A lysine on a helix of the target, a DUF3253 domain-containing protein, is the most distinctive residue of this site: the starting nanobody (VHH) meets it with aromatic packing, a backbone hydrogen bond and a salt bridge. All structures and changes in binding described here are computed, and none is measured.

Target sequence: MMTQDSHSIPSLENDILKVLTRDATRTLSAPELAQAIAAEADWRSLLMPIRRAAVAMAQSGRLVIYRKGKPADPLDFRGVYRVGLPRLD

Starting nanobody: QVQLVESGGALVQPGGSLRLSCAASGFLVSLYLIRWYRQAPGKEREWVAGILSALGFTSYEDSVEGRFTISRDDARNTVYLQMNSLKPEDTAVYYCTKVGRRRDTIETDAYWGQGTQVTVSS

The two are predicted to dock like this:
Amino acid sequence: MMTQDSHSIPSLENDILKVLTRDATRTLSAPELAQAIAAEADWRSLLMPIRRAAVAMAQSGRLVIYRKGKPADPLDFRGVYRVGLPRLD
Amino acid sequence: QVQLVESGGALVQPGGSLRLSCAASGFLVSLYLIRWYRQAPGKEREWVAGILSALGFTSYEDSVEGRFTISRDDARNTVYLQMNSLKPEDTAVYYCTKVGRRRDTIETDAYWGQGTQVTVSS
């Protein structure tokens, strides 16, 4: 039985939600998410998978991508970003 | 006004079970992220569990996963924490919180209950 990759897109989306649920009052950068998820593994390898997951989650309304403190278009953004849960009020 | 009232804390033996309640008023638990935290004597508050009903998502701190279950009863506007297989290290005051209006860099969720004491001791 092959070991399932715990960092596949569906598993990674749940991991991102878990971290955001724990730190719900602030946004997190991609490195912060990667470090929270990757325990003792090389967290840098998660940066591209996290970006892809964040885009999919933003398109489905499960998180918001922020640049410079403002929501960004998940289909058209570049550079450093943060993510947070959608506003719930 | 927004209020959260925790109850159900008790003294139990190791291996026992308790169900904590977080009764809410002033908002609907089904529309917000509700979290349980705990604070043991001399320690910082730590996150225990969360229920984000809008996404059908529950999550747990690693040491309680498989033992604790968060749920809600919309008719009573109440969130529960079912705690099974309790251990002495679960001894703490347990709090529920509501995530308020979120800001990019500034916390705005100030809605906490008074807490309920759980003691696990033989």

Numbering is sequential along each chain and follows no antibody scheme. The lysine, target K18, lies against binder W47, F57 and S59, hydrogen-bonds to the backbone of binder Y60 and pairs with binder D62. CDR3 reaches the target's loops at A24, T25, R87 and D89. Each variant is made from the best design so far, called the working design, and compared with it.

D104→E lengthens an acidic CDR3 side chain that only grazes target G69. When it is applied, predicted binding should persist essentially unchanged, and the mutation is not kept. The glutamate hydrogen-bonds to target T27 and rests on G69, but a polar bond at a loop surface may do little more than replace one made with water.

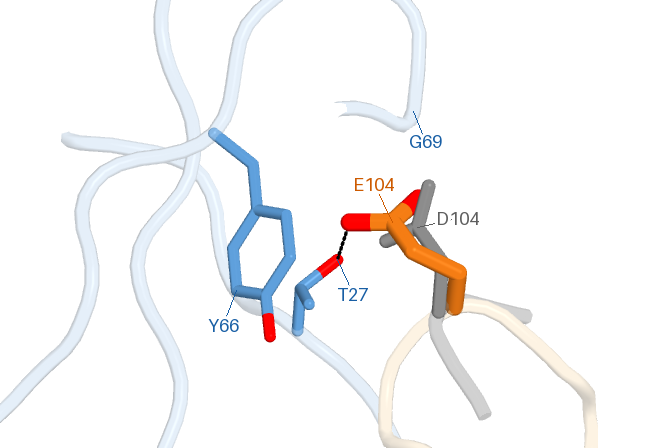
D104→E near target T27, Y66 and G69, with the old side chain in gray, the new one in orange and target residues in blue. The close-ups each come from a single predicted structure, whose polar contacts are dashed; the description keeps to bonds found in a majority of the models.

F57→N puts a small amide in place of the CDR2 ring that lies on target N14, L17 and K18. In the model, it seems to hurt binding. The variant has no reliable pose, so the reason is an inference: asparagine probably cannot cover the leucine and the hydrocarbon stem of the lysine as a phenyl ring does.

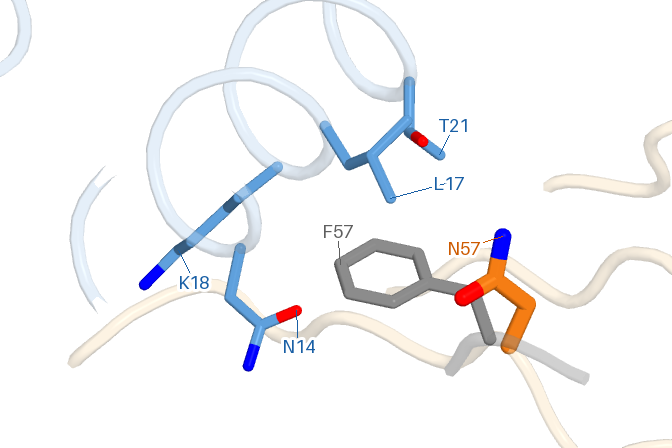
F57→N laid onto the earlier design's pose, with target N14, L17, K18 and T21.

E107→D shortens a CDR3 side chain that rests against target T25. Computationally, this variant binds comparably to the working design, which stays in place. The aspartate only skims T25, while binder L52 and F57 gain packing against target T21 and binder S59 hydrogen-bonds to it. These shifts may offset one another.

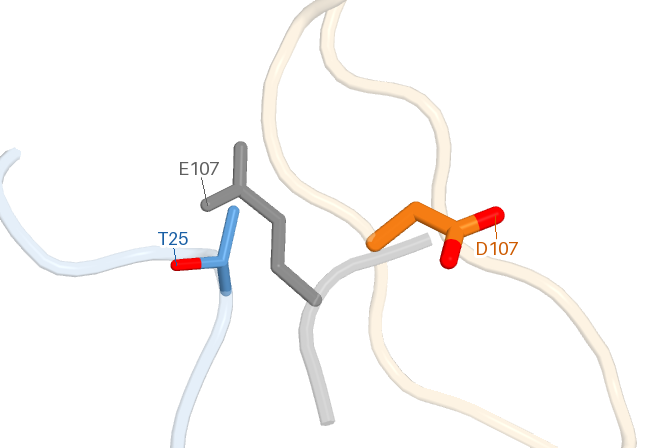
E107→D beside target T25.

D104→G removes the CDR3 side chain that grazes target G69. The predicted outcome for engagement of the target is no real change, and the aspartate stays. Glycine makes only a glancing contact with target Y66, so one marginal contact appears to replace another.

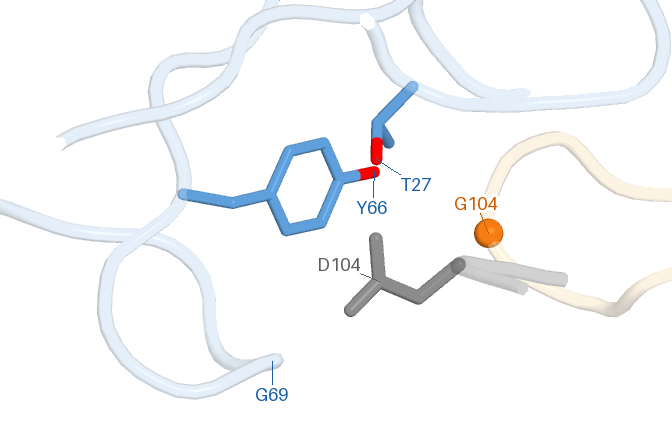
D104→G with target T27, Y66 and G69.

D109→S removes a charge from a CDR3 position that has no steady contact with the target. When it is modeled, the complex is destabilized. No dependable pose emerges, and direct contacts do not explain the loss, although the aspartate may help shape the loop.

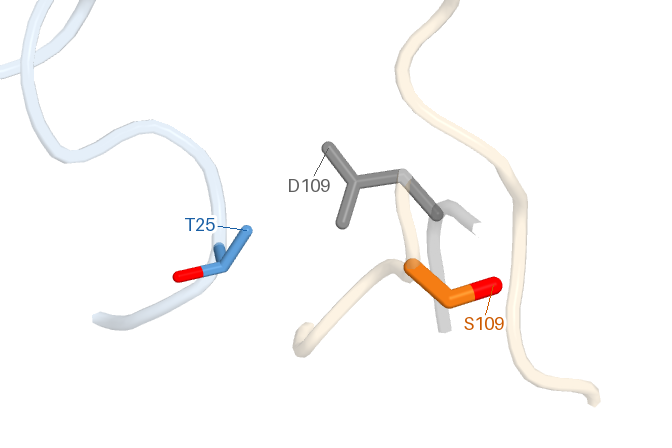
D109→S with target T25.

S59→W places a bulky ring where a small CDR2 residue sits against target K18. Introduced into the working design, it produces a predicted loss in binding. Its placement is uncertain, but tryptophan may crowd a lysine already flanked by binder W47 and F57.

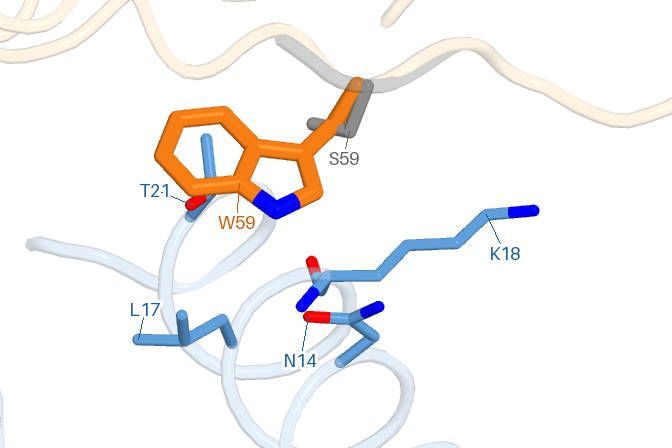
S59→W laid onto the earlier design's pose, with target N14, L17, K18 and T21.

D109→I gives a branched hydrophobic side chain to the CDR3 position whose aspartate lacks a steady target partner. When it is applied, binding is expected to weaken. The pose is again unresolved. Since both a small polar residue and a nonpolar one fare worse, the carboxylate itself may matter, perhaps within the nanobody.

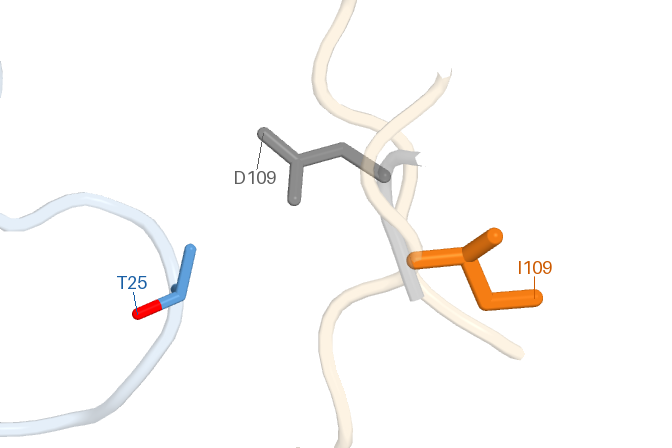
D109→I with target T25.

F57→T exchanges the ring covering target N14, L17 and K18 for a short, branched side chain. The calculation suggests that this hurts binding. No new contacts can be assigned with confidence, but threonine, like asparagine, presumably offers the helix too little flat, nonpolar surface.

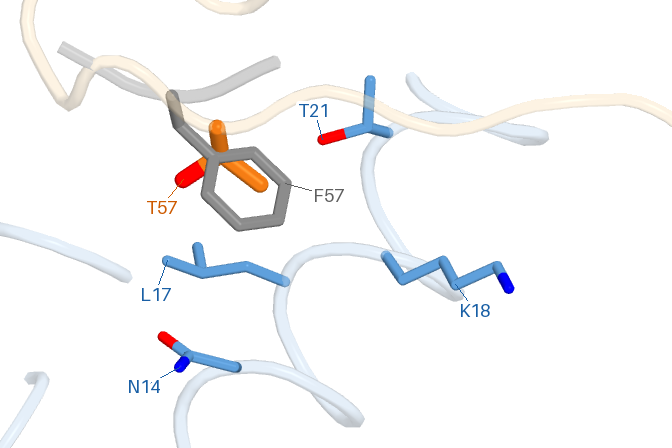
F57→T with target N14, L17, K18 and T21.

S59→N modestly enlarges the residue beside target K18 and keeps it polar. Computationally, the variant binds less favorably than the working design. Its pose is uncertain, yet the losses with both asparagine and tryptophan suggest that there is little room here beyond what serine occupies.

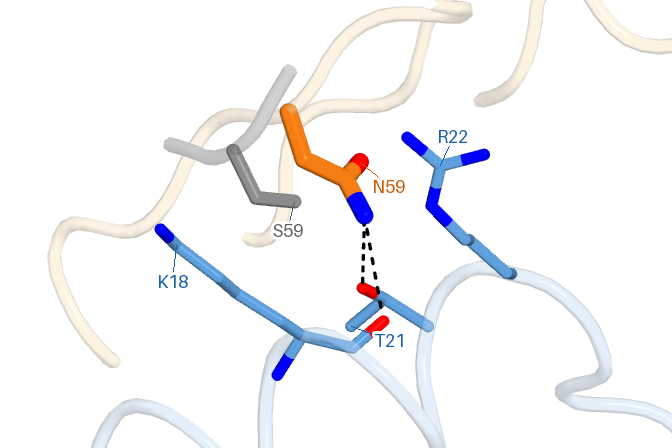
S59→N with target K18, T21 and R22.

R102→Y replaces a CDR3 arginine that just brushes target R87. The predicted outcome for engagement of the target is a loss. The variant cannot be placed reliably, and so slight an original contact does not explain the result. The loop may depend on arginine's reach or charge.

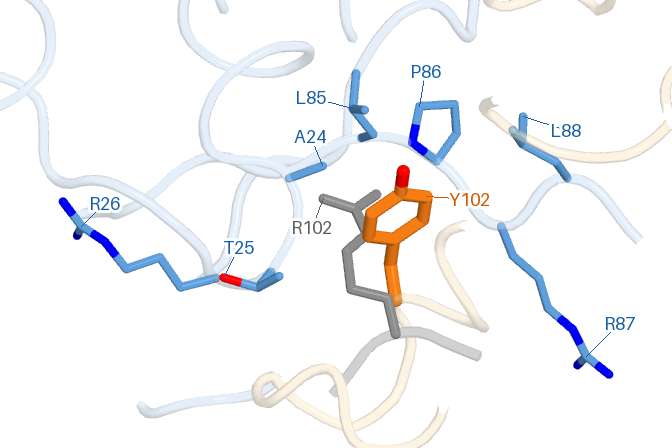
R102→Y with target A24, T25, R26 and L85 through L88.

Y32→S trims a CDR1 ring in marginal contact with target L88 and D89. When it is modeled, the complex is stabilized, and the variant becomes the working design. Serine has no steady target contact of its own, but binder L33 and V99 now lie against target L88. Removing the ring plausibly lets these hydrophobic side chains approach the leucine.

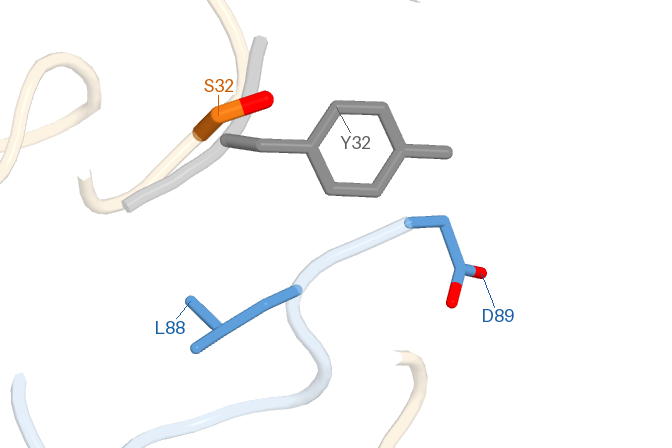
Y32→S beside target L88 and D89.

F57→L keeps a hydrophobic residue over target N14, L17 and K18 but removes the aromatic ring. Introduced into the working design, it produces a large predicted loss in binding. There is no trustworthy pose to inspect, though the result suggests that hydrophobicity alone cannot stand in for the ring's broad, flat face.

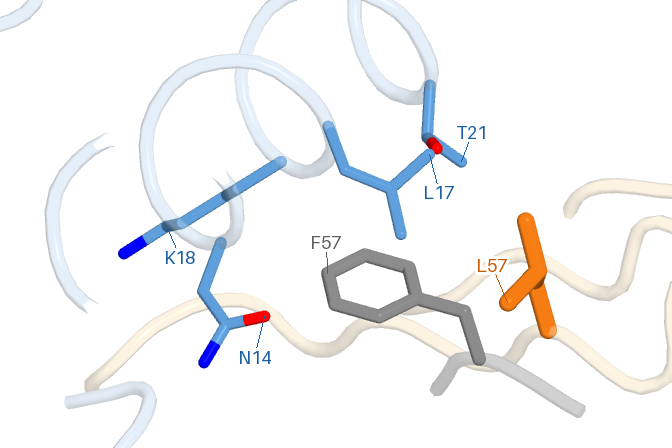
F57→L with target N14, L17, K18 and T21.

E107→D is now made alongside binder S32, in a design where the glutamate only skims target T25. When it is applied, predicted binding should stay about the same, and the glutamate is retained. Aspartate has no lasting target contact, while binder T108 settles against T25 and may compensate.

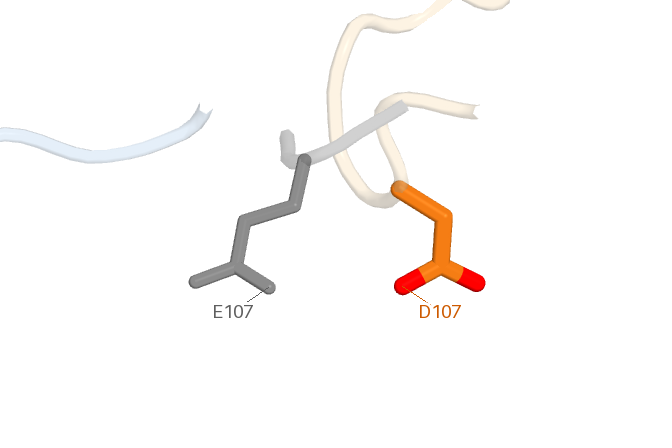
E107→D with the old binder laid onto the new pose and no target residue near enough to be drawn.

L52→I moves the branch point of a CDR2 side chain that loosely borders target L17, T21, L85 and L88. In the model it seems to help binding, and it joins Y32→S in the working design. Isoleucine packs against target L85, although binder L33 loses its contact with target T21. Branching near the backbone restricts a side chain's motion, and a settled hydrophobic contact may be worth more than scattered, glancing ones.

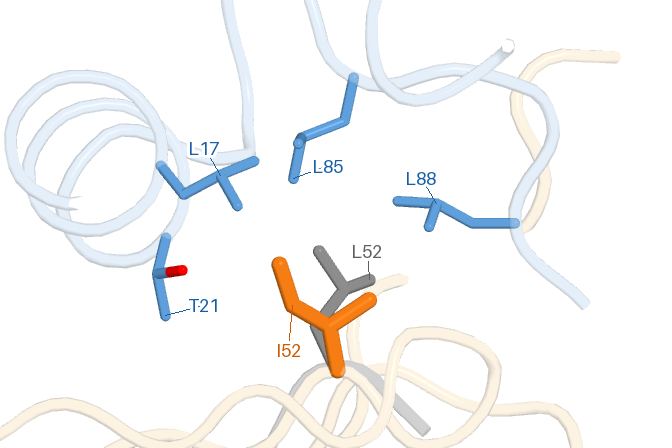
L52→I among target L17, T21, L85 and L88.

D104→G is made in the Y32→S/L52→I background, where the aspartate has no steady target contact. Computationally, the variant binds more favorably than the working design and replaces it. Glycine only brushes target T27, Y66 and G69. Elsewhere, binder R35 gains packing on target A24, binder V99 meets target T25 and framework Y37 hydrogen-bonds to the backbone of target R22, while binder L33 leaves target L88. Glycine's backbone freedom may let CDR3 and its neighbors reseat. The same mutation is neutral in the starting design, so its benefit appears to depend on one or both earlier changes.

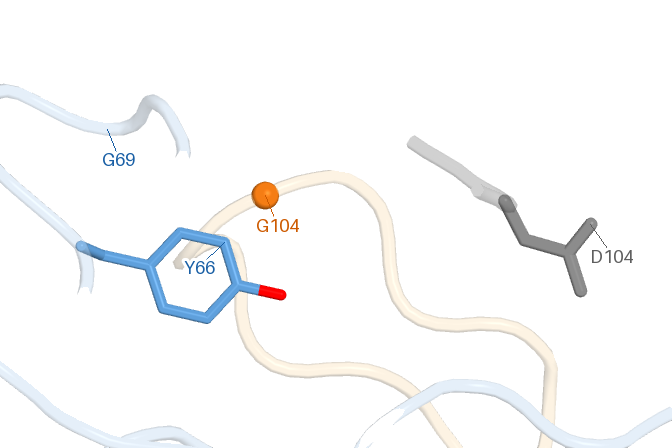
D104→G with the old binder laid onto the new pose, near target Y66 and G69.

R102→P alters an arginine that, in the current working design, lies along target R26 and T27 and hydrogen-bonds to target Y66 and the backbone of L85. The predicted outcome for engagement is a loss. Proline merely grazes target R87, and binder T108 loses its packing against target T25. Like tyrosine, proline lacks arginine's flexible reach and charged tip, and it may also constrain the loop.

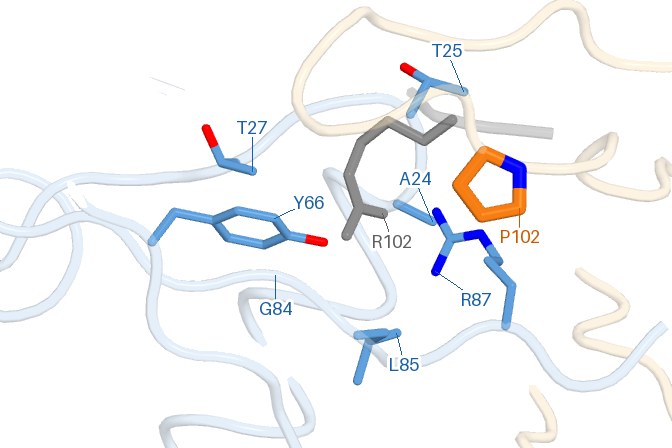
R102→P with target A24, T25, T27, Y66, G84, L85 and R87.

F57→I sets a β-branched hydrocarbon where the ring meets target N14, L17 and K18. When it is modeled, the complex is strongly destabilized. The binder's placement is unresolved. With asparagine, threonine, leucine and isoleucine all predicted to be worse, the likeliest requirement is the size and planarity of phenylalanine.

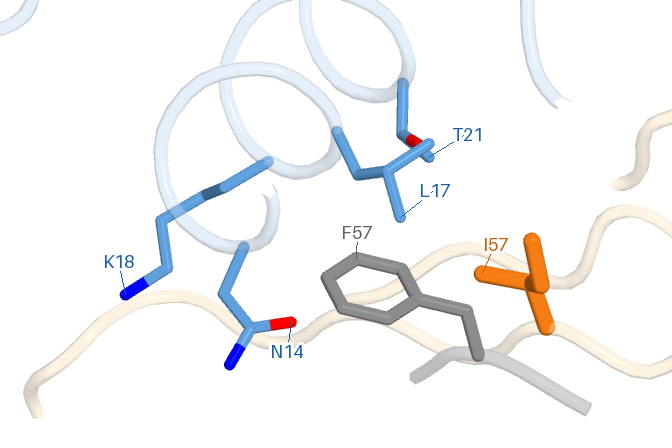
F57→I with target N14, L17, K18 and T21.

V99→L extends a CDR3 side chain that sits on target A24 and T25. Introduced into the working design, it produces no net change in predicted binding and is not carried forward. Leucine keeps those contacts and reaches target R87, and binder W47 gains target T21. However, binder L33 leaves target A24 and binder R102 leaves target R26 and T27, so gains and losses probably cancel.

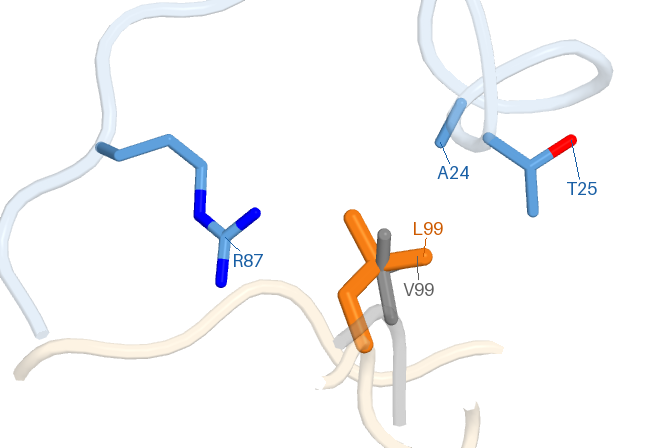
V99→L with target A24, T25 and R87.

L55→T puts a shorter, more polar residue at a CDR2 position that lies against target L17 and R62. When it is applied, predicted binding should weaken. Threonine holds no steady target contact. Binder F57 also loses its packing on target K18, and binder R102 loses target R26 and its hydrogen bond to target Y66. Leucine's nonpolar reach may therefore steady the interface well beyond its own contacts.

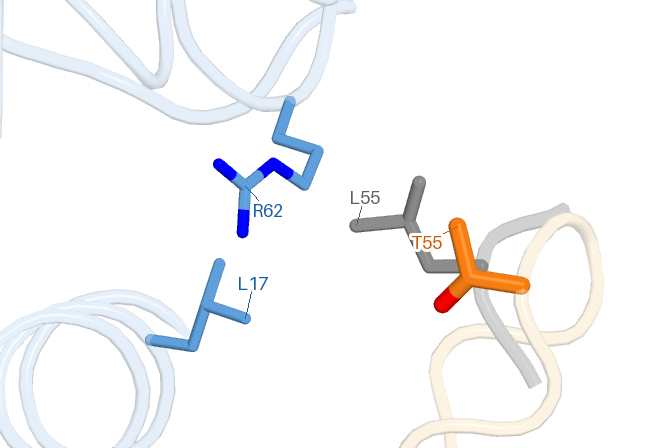
L55→T beside target L17 and R62.

The best design overall carries Y32→S/L52→I/D104→G. It is predicted to bind far better than the starting nanobody, and its interface is modeled with confidence.

Final sequence: QVQLVESGGALVQPGGSLRLSCAASGFLVSLSLIRWYRQAPGKEREWVAGIISALGFTSYEDSVEGRFTISRDDARNTVYLQMNSLKPEDTAVYYCTKVGRRRGTIETDAYWGQGTQVTVSS

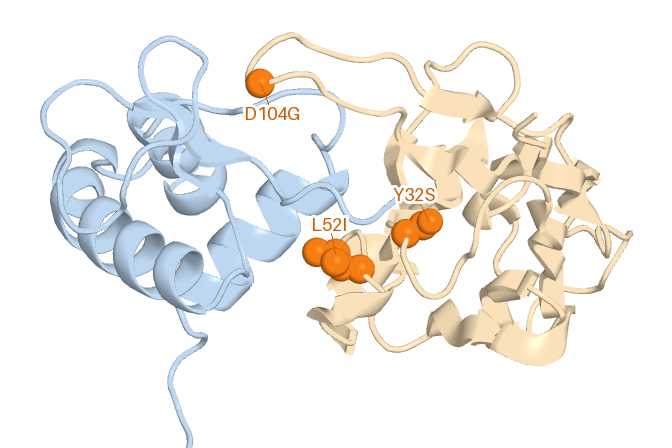
The whole final complex, with the target in pale blue, the binder in pale orange and the side chains that differ from the start as orange spheres.

The predictions favor a binder that covers the target helix at N14, L17 and K18 with a phenylalanine at position 57, supported by a leucine at 55 and a small serine at 59. Framework W47, Y60 and D62 complete the setting of target K18, and binder R35 and Y37 hydrogen-bond to the backbone of target R22, though these positions are not tested by mutation. Toward the target's loops, the predictions favor isoleucine at 52 against target L85 and an arginine at 102 that reaches target Y66 and the L85 backbone. They also favor serine at 32 and, with S32 and I52 present, glycine at 104, small residues that seem to help other side chains reach the target.

The changes to avoid in the binder are aliphatic or small polar replacements for F57, larger residues at 59, a short polar residue at 55, and loss of R102 or D109, even though the aspartate has no steady target contact. Adjusting side-chain length with V99→L, D104→E or E107→D rearranges contacts without a predicted gain in binding.